# Mutating a nanobody against a DUF995 protein

The target was a DUF995 domain-containing protein from Gammaproteobacteria, possibly just one domain of it. Its site was a patch of strands rich in aromatic side chains, bordered by loops bearing charged residues.

Target sequence: MLTLNAKKSVYLTLAAAVTSAALLVSGAANANSAPSAQEISDAVSDHSYQGSMSEPNSGFNEYYAPDGTIHGKGYTGEWTTRAGEMCFAYGEGPTCYGVSLDGPSMVLRMDGEIKGSGMLIPGNTVK

Starting nanobody: EVQLQASGGGFVQPGGSLRLSCAASGSTSDIGIVGWFRQAPGKEREFVSAILVNFLIISYYADSVKGRFTISRDNSKNTVYLQMNSLRAEDTATYYCAPLRGLRSEASYDYWGQGTQVTVSS

In silico complex, binder last:
């Protein structure tokens, strides 16, 4: 009496198909995705943000303390983070900007426009 | 010490324009925020506008001047400007500039210098 059909052959074919589907995972999943609040905080906390503006001798430098305060030369403020954004308050605000991180480089955007571009330097470079 | 000197005042008809300058002398790297203030005869000194020039270039205006006045800074000349458009008689005052700690805070100096007179009259 034939107790078994060729159904086992069909299952082996399906196992092979599952193996091929597992190899299509996009390993660069969201390489362009916005950084998390924690990733931004880790990058900026206890770092100074430095860069040049368009005019000669017009660089900027401000420090982001771990307690959420901003220290500039002759001014203070507050910083926070949320998914994809860093938020700044200097007596008014907060105002939030989209963040791109590339190694020590940080770019800040609002409405697709670059508002800041510079480097994150460990520690307080504001004297 | 850093000192700020306001200049560029004058006589103008209503609806006219003037551009004031605030020039810093001495060691300039310690000034992060510059504010404009004005005092009309018989009145208290009042806030007009302030600018923080970091990478964001943030400005703030008193409601009475918003939309008519524009503050800007030229770091290469270490000078802050106040462009005053659509001037009114109530804008007549002596104008002063001073360093601030925050965009809406009190001036951080005890002294104000000479100021510059703005007179708006027909």
């Amino acid at each position: 009496m034939l107790t078994l059909n060729a159904k086992k052959s069909v299952y082996l074919t399906l196992a092979a198909a599952v193996t091929s589907a597992a190899l299509l995972v996009s390993g660069a999943a969201n390489a362009n995705s916005a950084p998390s609040a924690q990733e931004i905080s880790d990058a900026v906390s206890d770092h100074s943000y430095q860069g040049s503006m368009s005019e000669p001798n017009s660089g900027f430098n401000e420090y982001y303390a771990p307690d959420g305060t901003i220290h500039g030369k002759g001014y203070t403020g507050e910083w926070t983070t949320r998914a994809g954004e860093m938020c700044f308050a200097y007596g008014e605000g907060p105002t939030c900007y989209g963040v791109s991180l590339d190694g020590p480089s940080m770019v800040l955007r609002m409405d697709g426009e670059i508002k800041g571009s510079g480097m994150l330097i460990p520690g307080n470079t504001v004297k | 010490e850093v000192q700020l000197q306001a200049s560029g005042g004058g006589f103008v008809q209503p609806g006219g324009s003037l551009r004031l300058s605030c020039a810093a002398s001495g060691s300039t790297s310690d000034i992060g925020i510059v504010g404009w203030f004005r005092q009309a005869p018989g009145k208290e000194r009042e806030f007009v506008s302030a600018i923080l020039v970091n990478f964001l270039i943030i400005s703030y205006y008193a409601d009475s001047v918003k939309g008519r006045f524009t503050i800007s800074r030229d770091n290469s000349k270490n000078t802050v400007y106040l462009q005053m458009n659509s001037l009114r008689a109530e804008d007549t005052a002596t104008y002063y500039c001073a360093p601030l700690r925050g965009l809406r805070s009190e001036a951080s100096y005890d002294y104000w210098g000479q100021g510059t007179q703005v007179t708006v009259s027909s």

Numbering is sequential along each chain, without any antibody scheme. Every structure, and every gain, loss or lack of change, was estimated by computation rather than measured. Mutations were always in the binder, and each variant was built on and compared with the reference, the best design up to that point.

## F55->V and R104->L

In CDR2, F55 nestled among target Y49, F60, E62, F88, L108 and G116. In CDR3, R104 formed a salt bridge with target E92. The variant was a much poorer predicted binder and could not be placed reliably. Losing the ring, the charge or both may have been responsible.

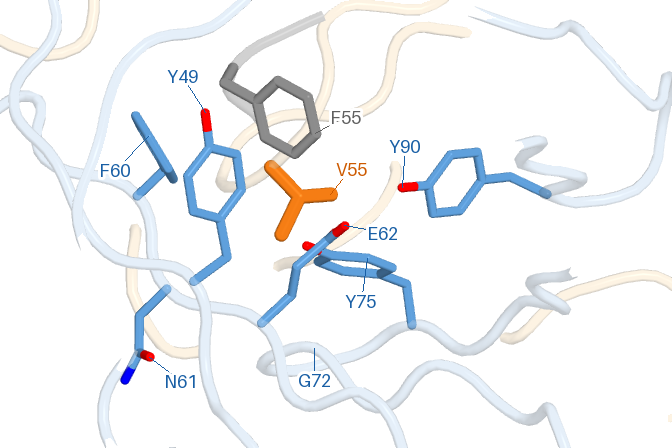
F55->V near target Y49, F60 and E62, overlaid on the earlier pose, with the old side chain gray, the new one orange and target residues blue. These views use one predicted model apiece and draw its polar contacts as dashes; the text follows the consensus of the predictions, so the two can differ.

## I31->Q and R104->V

I31, in CDR1, grazed target K73, while R104 paired with target E92. A far poorer predicted binder resulted. The pose moved, leaving Q31 still brushing K73 but V104 against target L12. The salt bridge may have helped orient the starting design.

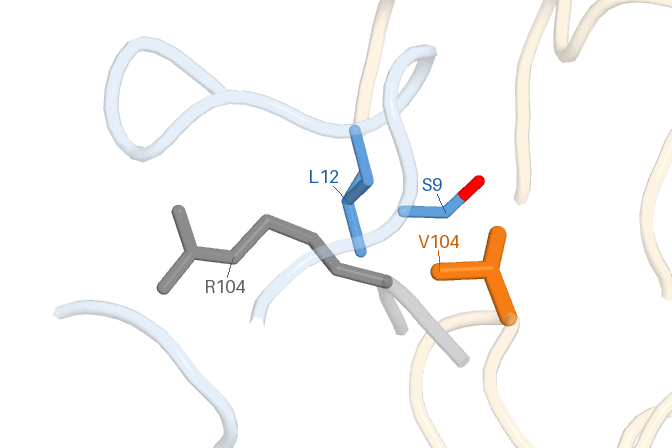
R104->V near target S9 and L12, with the old binder overlaid on the new pose.

## L52->N and V53->I

In CDR2, L52 rested against target Y75 and Y90, and V53 skimmed target M53. This pair gave a much poorer predicted binder, with no dependable pose. A polar amide may suit those rings badly, though the larger isoleucine could also have contributed.

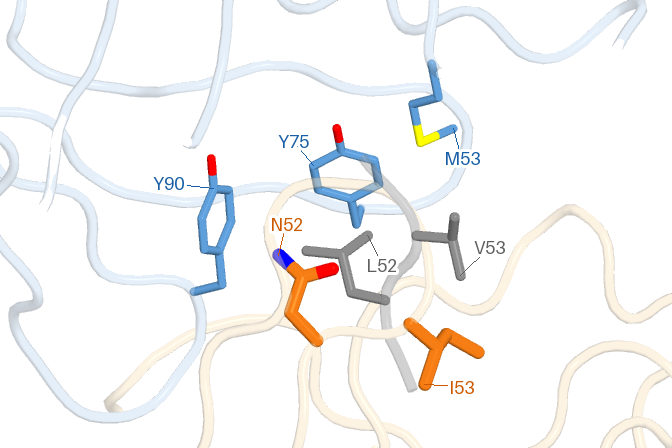
L52->N and V53->I with target M53, Y75 and Y90.

## I58->R and R104->Y

I58, in CDR2, leaned on target Y90, and R104 supplied the bridge to target E92. The variant was a far poorer predicted binder whose placement was uncertain. It put charge at a hydrophobic contact and removed it from an ion pair, and either could have hurt.

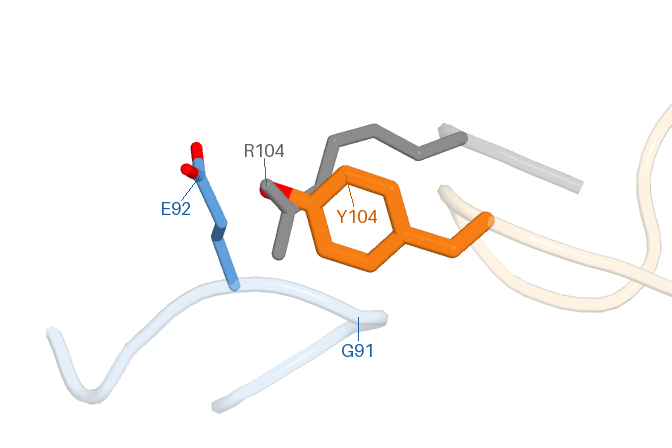
R104->Y beside target G91 and E92.

## S29->W and F55->V

S29, in CDR1, had no stable target contact, whereas F55 lay against target Y49, F60 and their neighbors. The result was a much poorer predicted binder with no trustworthy pose. Valine at 55 had again accompanied a large loss, suggesting it was too small, although it was never tested alone.

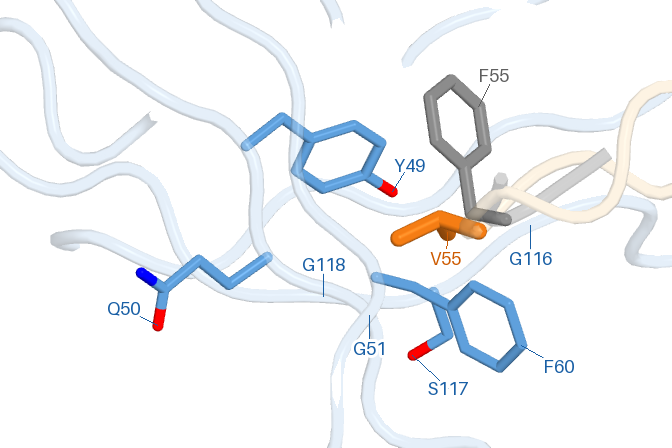
F55->V near target Y49, F60 and G116.

## I33->V and F55->Y

I33, in CDR1, contacted target Y75, and F55 occupied the largely hydrophobic pocket around target F60. This was a poorer predicted binder. V33 only grazed target G74 and Y75. Y55 kept much of the pocket and hydrogen-bonded to target E62 and Y64, but lost target F88. The new bonds apparently did not offset the reduced packing.

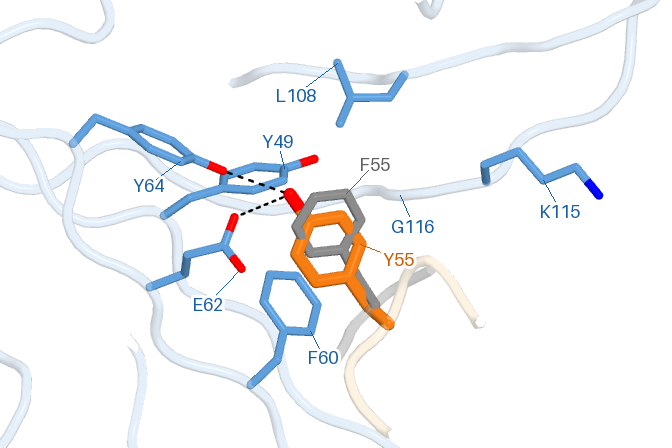
F55->Y among target Y49, F60, E62 and Y64.

## I31->W and F55->L

I31 lay at the edge of target K73, and F55 sat against target Y49, F60 and F88. Together the mutations made a far poorer predicted binder that could not be positioned with confidence. Leucine may not replace a flat ring among aromatics, or tryptophan may have crowded CDR1.

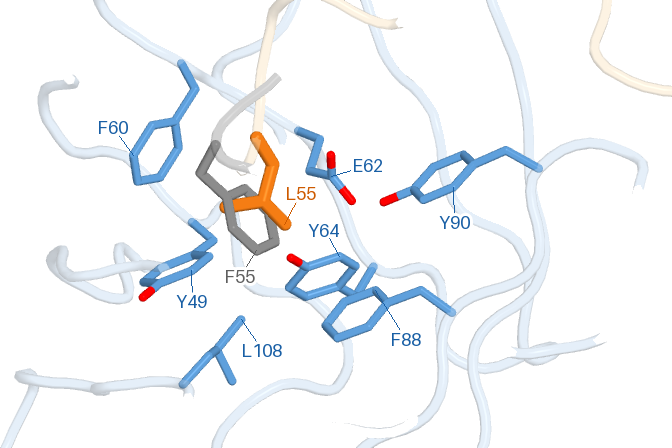
F55->L near target Y49, F60 and F88.

## L52->W and I58->M

Both L52 and I58 touched target Y90, with L52 also reaching target Y75. The variant proved a much poorer predicted binder, lacking a reliable pose. Both replacements were hydrophobic, so shape was a plausible problem, particularly the bulk of tryptophan.

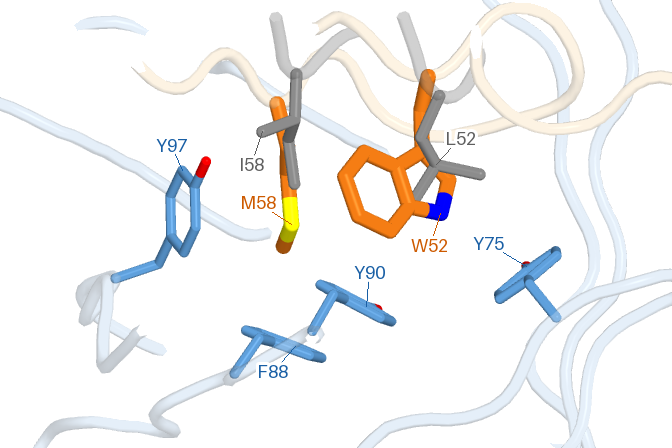
L52->W and I58->M with target Y75, F88, Y90 and Y97.

## I57->H and R101->L

I57, in CDR2, lay against target M53, while R101, in CDR3, only brushed target G74, Y75 and T76. This variant was a better predicted binder, and both mutations entered the reference.

The pose shifted. L101 met target G74 and formed a backbone-to-backbone hydrogen bond with target T76, while H57 lightly touched target E55 and Y97. Binder L56 gained target L108 and K115, and binder I58 gained target T95. Meanwhile, binder N54 lost its hydrogen bonds to target E62 and Y90, and binder F55 left target G116. Closer seating against the strands may have outweighed those losses, but neither mutation could be credited alone.

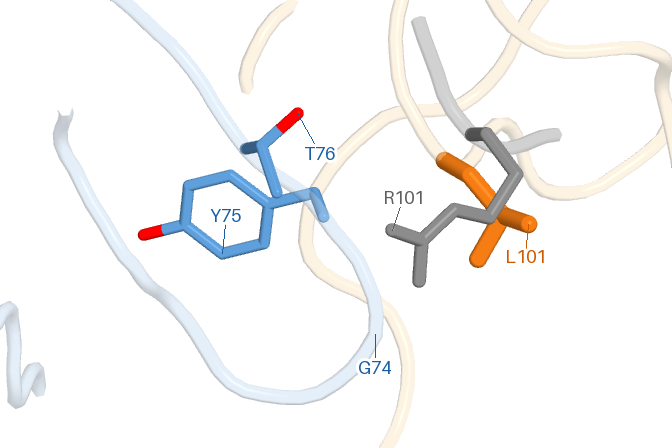
R101->L beside target G74, Y75 and T76.

## L52->F and L101->Q

L52 contacted target Y75 and Y90, and L101 lay on target G74 with its backbone bonded to target T76. A much poorer predicted binder emerged, with no convincing pose. Phenylalanine may have been too bulky, or glutamine too polar.

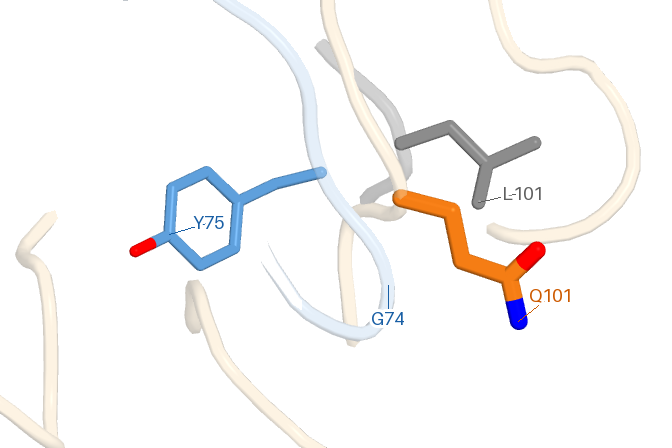
L101->Q near target G74 and Y75.

## I33->D and L101->V

I33 rested on target Y75, which lies between L101's target partners G74 and T76. The variant was a far poorer predicted binder, and its position was unresolved. Burying aspartate against a ring could be costly, and beta-branched valine might have disturbed the backbone pairing.

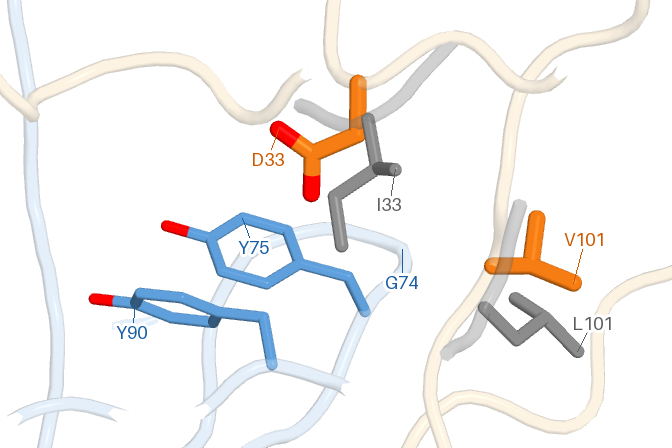
L101->V and I33->D near target G74, Y75 and Y90, overlaid on the earlier pose.

## G102->N

G102, in CDR3, made only glancing contact with target T76 and Y90. This single mutation produced a better predicted binder and was carried forward. N102 hydrogen-bonded to target T76. Binder L101 also settled against target Y75 and T76, and binder R104 against target G91. Asparagine probably supplied a polar partner for the threonine, and replacing flexible glycine may have steadied the loop.

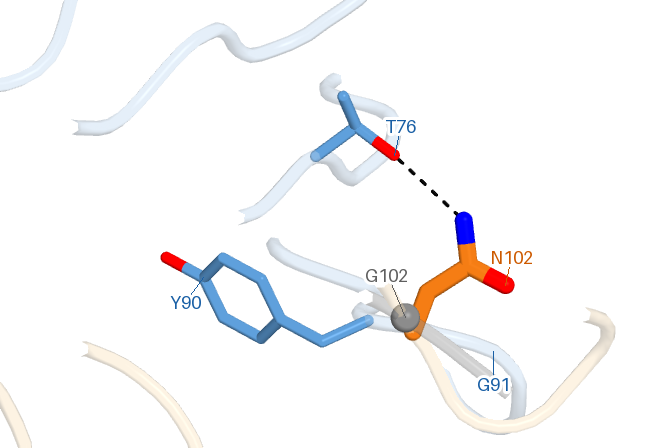
G102->N with target T76, Y90 and G91.

## I31->V and L52->V

I31 skimmed target K73, and L52 spanned target Y75 and Y90. The pair yielded a better predicted binder, which became the reference.

V31 still grazed K73, and V52 kept only Y90. Binder L56 and H57 gained target M53, although L56 left target F88 and binder Y60 lost a hydrogen bond to the backbone of target E92. These contacts did not clearly explain the gain. A preference for a compact, nonpolar residue at 52 would fit the earlier asparagine, tryptophan and phenylalanine results, but each came with a second mutation.

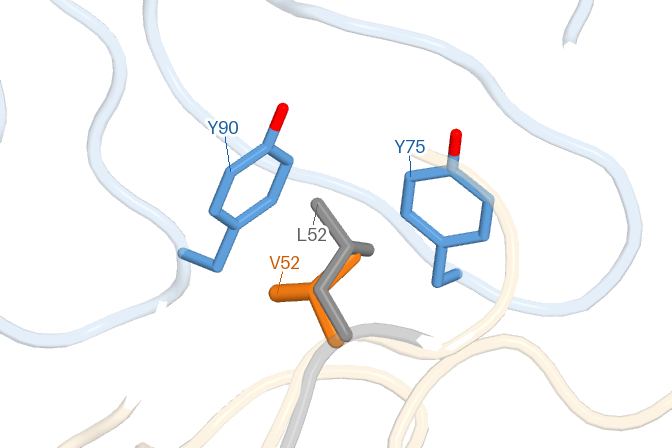
L52->V beside target Y75 and Y90.

## L100->F and L103->G

In CDR3, L100 brushed target G74 and Y75. L103 lay along target Y90, G91 and E92, bonding backbone to backbone with Y90. The outcome was a poorer predicted binder. F100 merely grazed Y90, and G103 only G91. Binder F55 gained Y90, but binder L101 lost its backbone bond to target T76, and binder R104 its packing against G91. CDR3 seemed to have loosened.

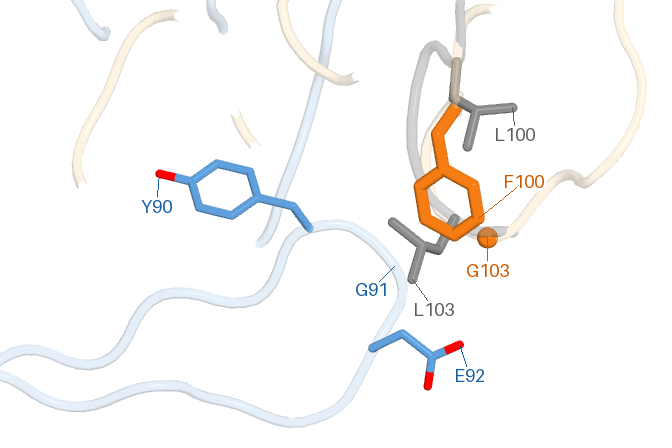
L103->G and L100->F near target Y90, G91 and E92.

## D30->S and F55->Q

D30, in CDR1, formed a salt bridge with target K73, and F55 contacted target Y49, F60, E62 and F88. This variant was a much poorer predicted binder. S30 touched K73 without the charge pairing. Q55 hydrogen-bonded to E62 and target Y90 but abandoned Y49, F60 and F88. Binder L56 also lost target M53, and binder H57 its hydrogen bond to target E55. Polar bonds again seemed a weak substitute for aromatic packing, though the lost salt bridge may have mattered too.

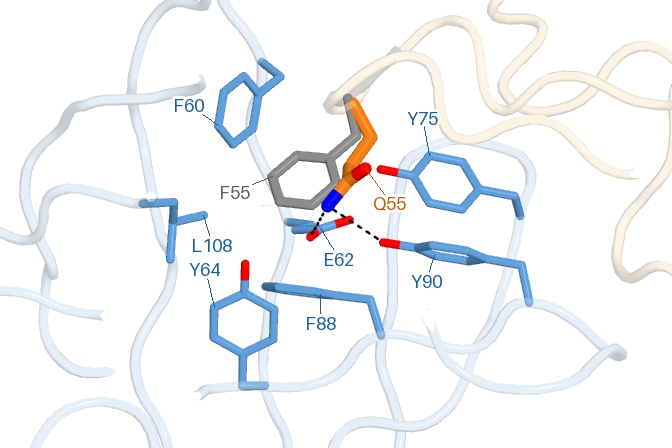
F55->Q among target F60, E62, F88 and Y90.

## N54->R and L103->K

N54, in CDR2, rested against target Y75, while L103 covered target Y90, G91 and E92. The result was a poorer predicted binder. R54 only skimmed target G59, F60 and Y75. K103 kept the backbone bond to Y90 and added a salt bridge to E92, but stopped packing against Y90. Binder L56 gained target F88 and binder N102 gained G91, while binder H57 lost target M53. An exposed ion pair may not have repaid the lost tyrosine contacts.

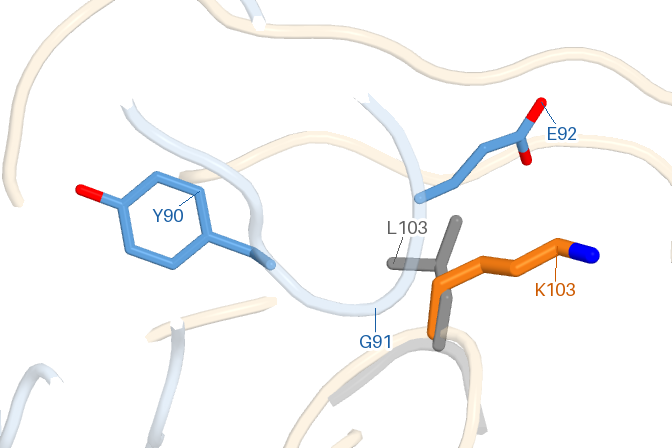
L103->K beside target Y90, G91 and E92.

## What the predictions favor

The best design carried I31->V, L52->V, I57->H, R101->L and G102->N. It was a far better predicted binder than the start, with a confidently modelled interface.

Final nanobody: EVQLQASGGGFVQPGGSLRLSCAASGSTSDVGIVGWFRQAPGKEREFVSAIVVNFLHISYYADSVKGRFTISRDNSKNTVYLQMNSLRAEDTATYYCAPLLNLRSEASYDYWGQGTQVTVSS

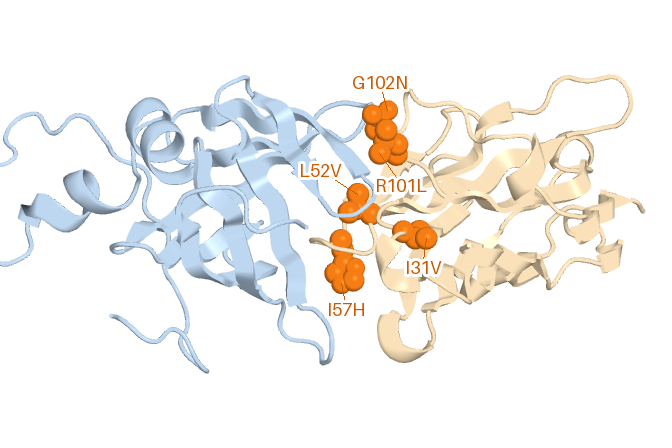
The final complex, with the target pale blue, the binder pale orange and side chains differing from the start as orange spheres.

The predictions favored hydrophobic coverage of the target's aromatic strands. Binder F55 sat against target Y49, F60 and F88, with binder L56 beside it on target M53, Y97 and L108. Binder I33, V52, I58, Y60 and L103 gathered around target Y90.

In CDR3, they favored leucines at 101 and 103, whose backbones paired with target T76 and Y90, and asparagine at 102 bonding to T76. Polar contacts completed the rim: binder D30 with target K73, binder H57 with target E55, and binder R104 with the backbone of target G91.

The predictions argued against replacing binder F55 or R104, adding bulk at 52, or trading packing at 33, 58 or 103 for charge. These cautions came from paired mutations, so the preference for N102 was the only one isolated.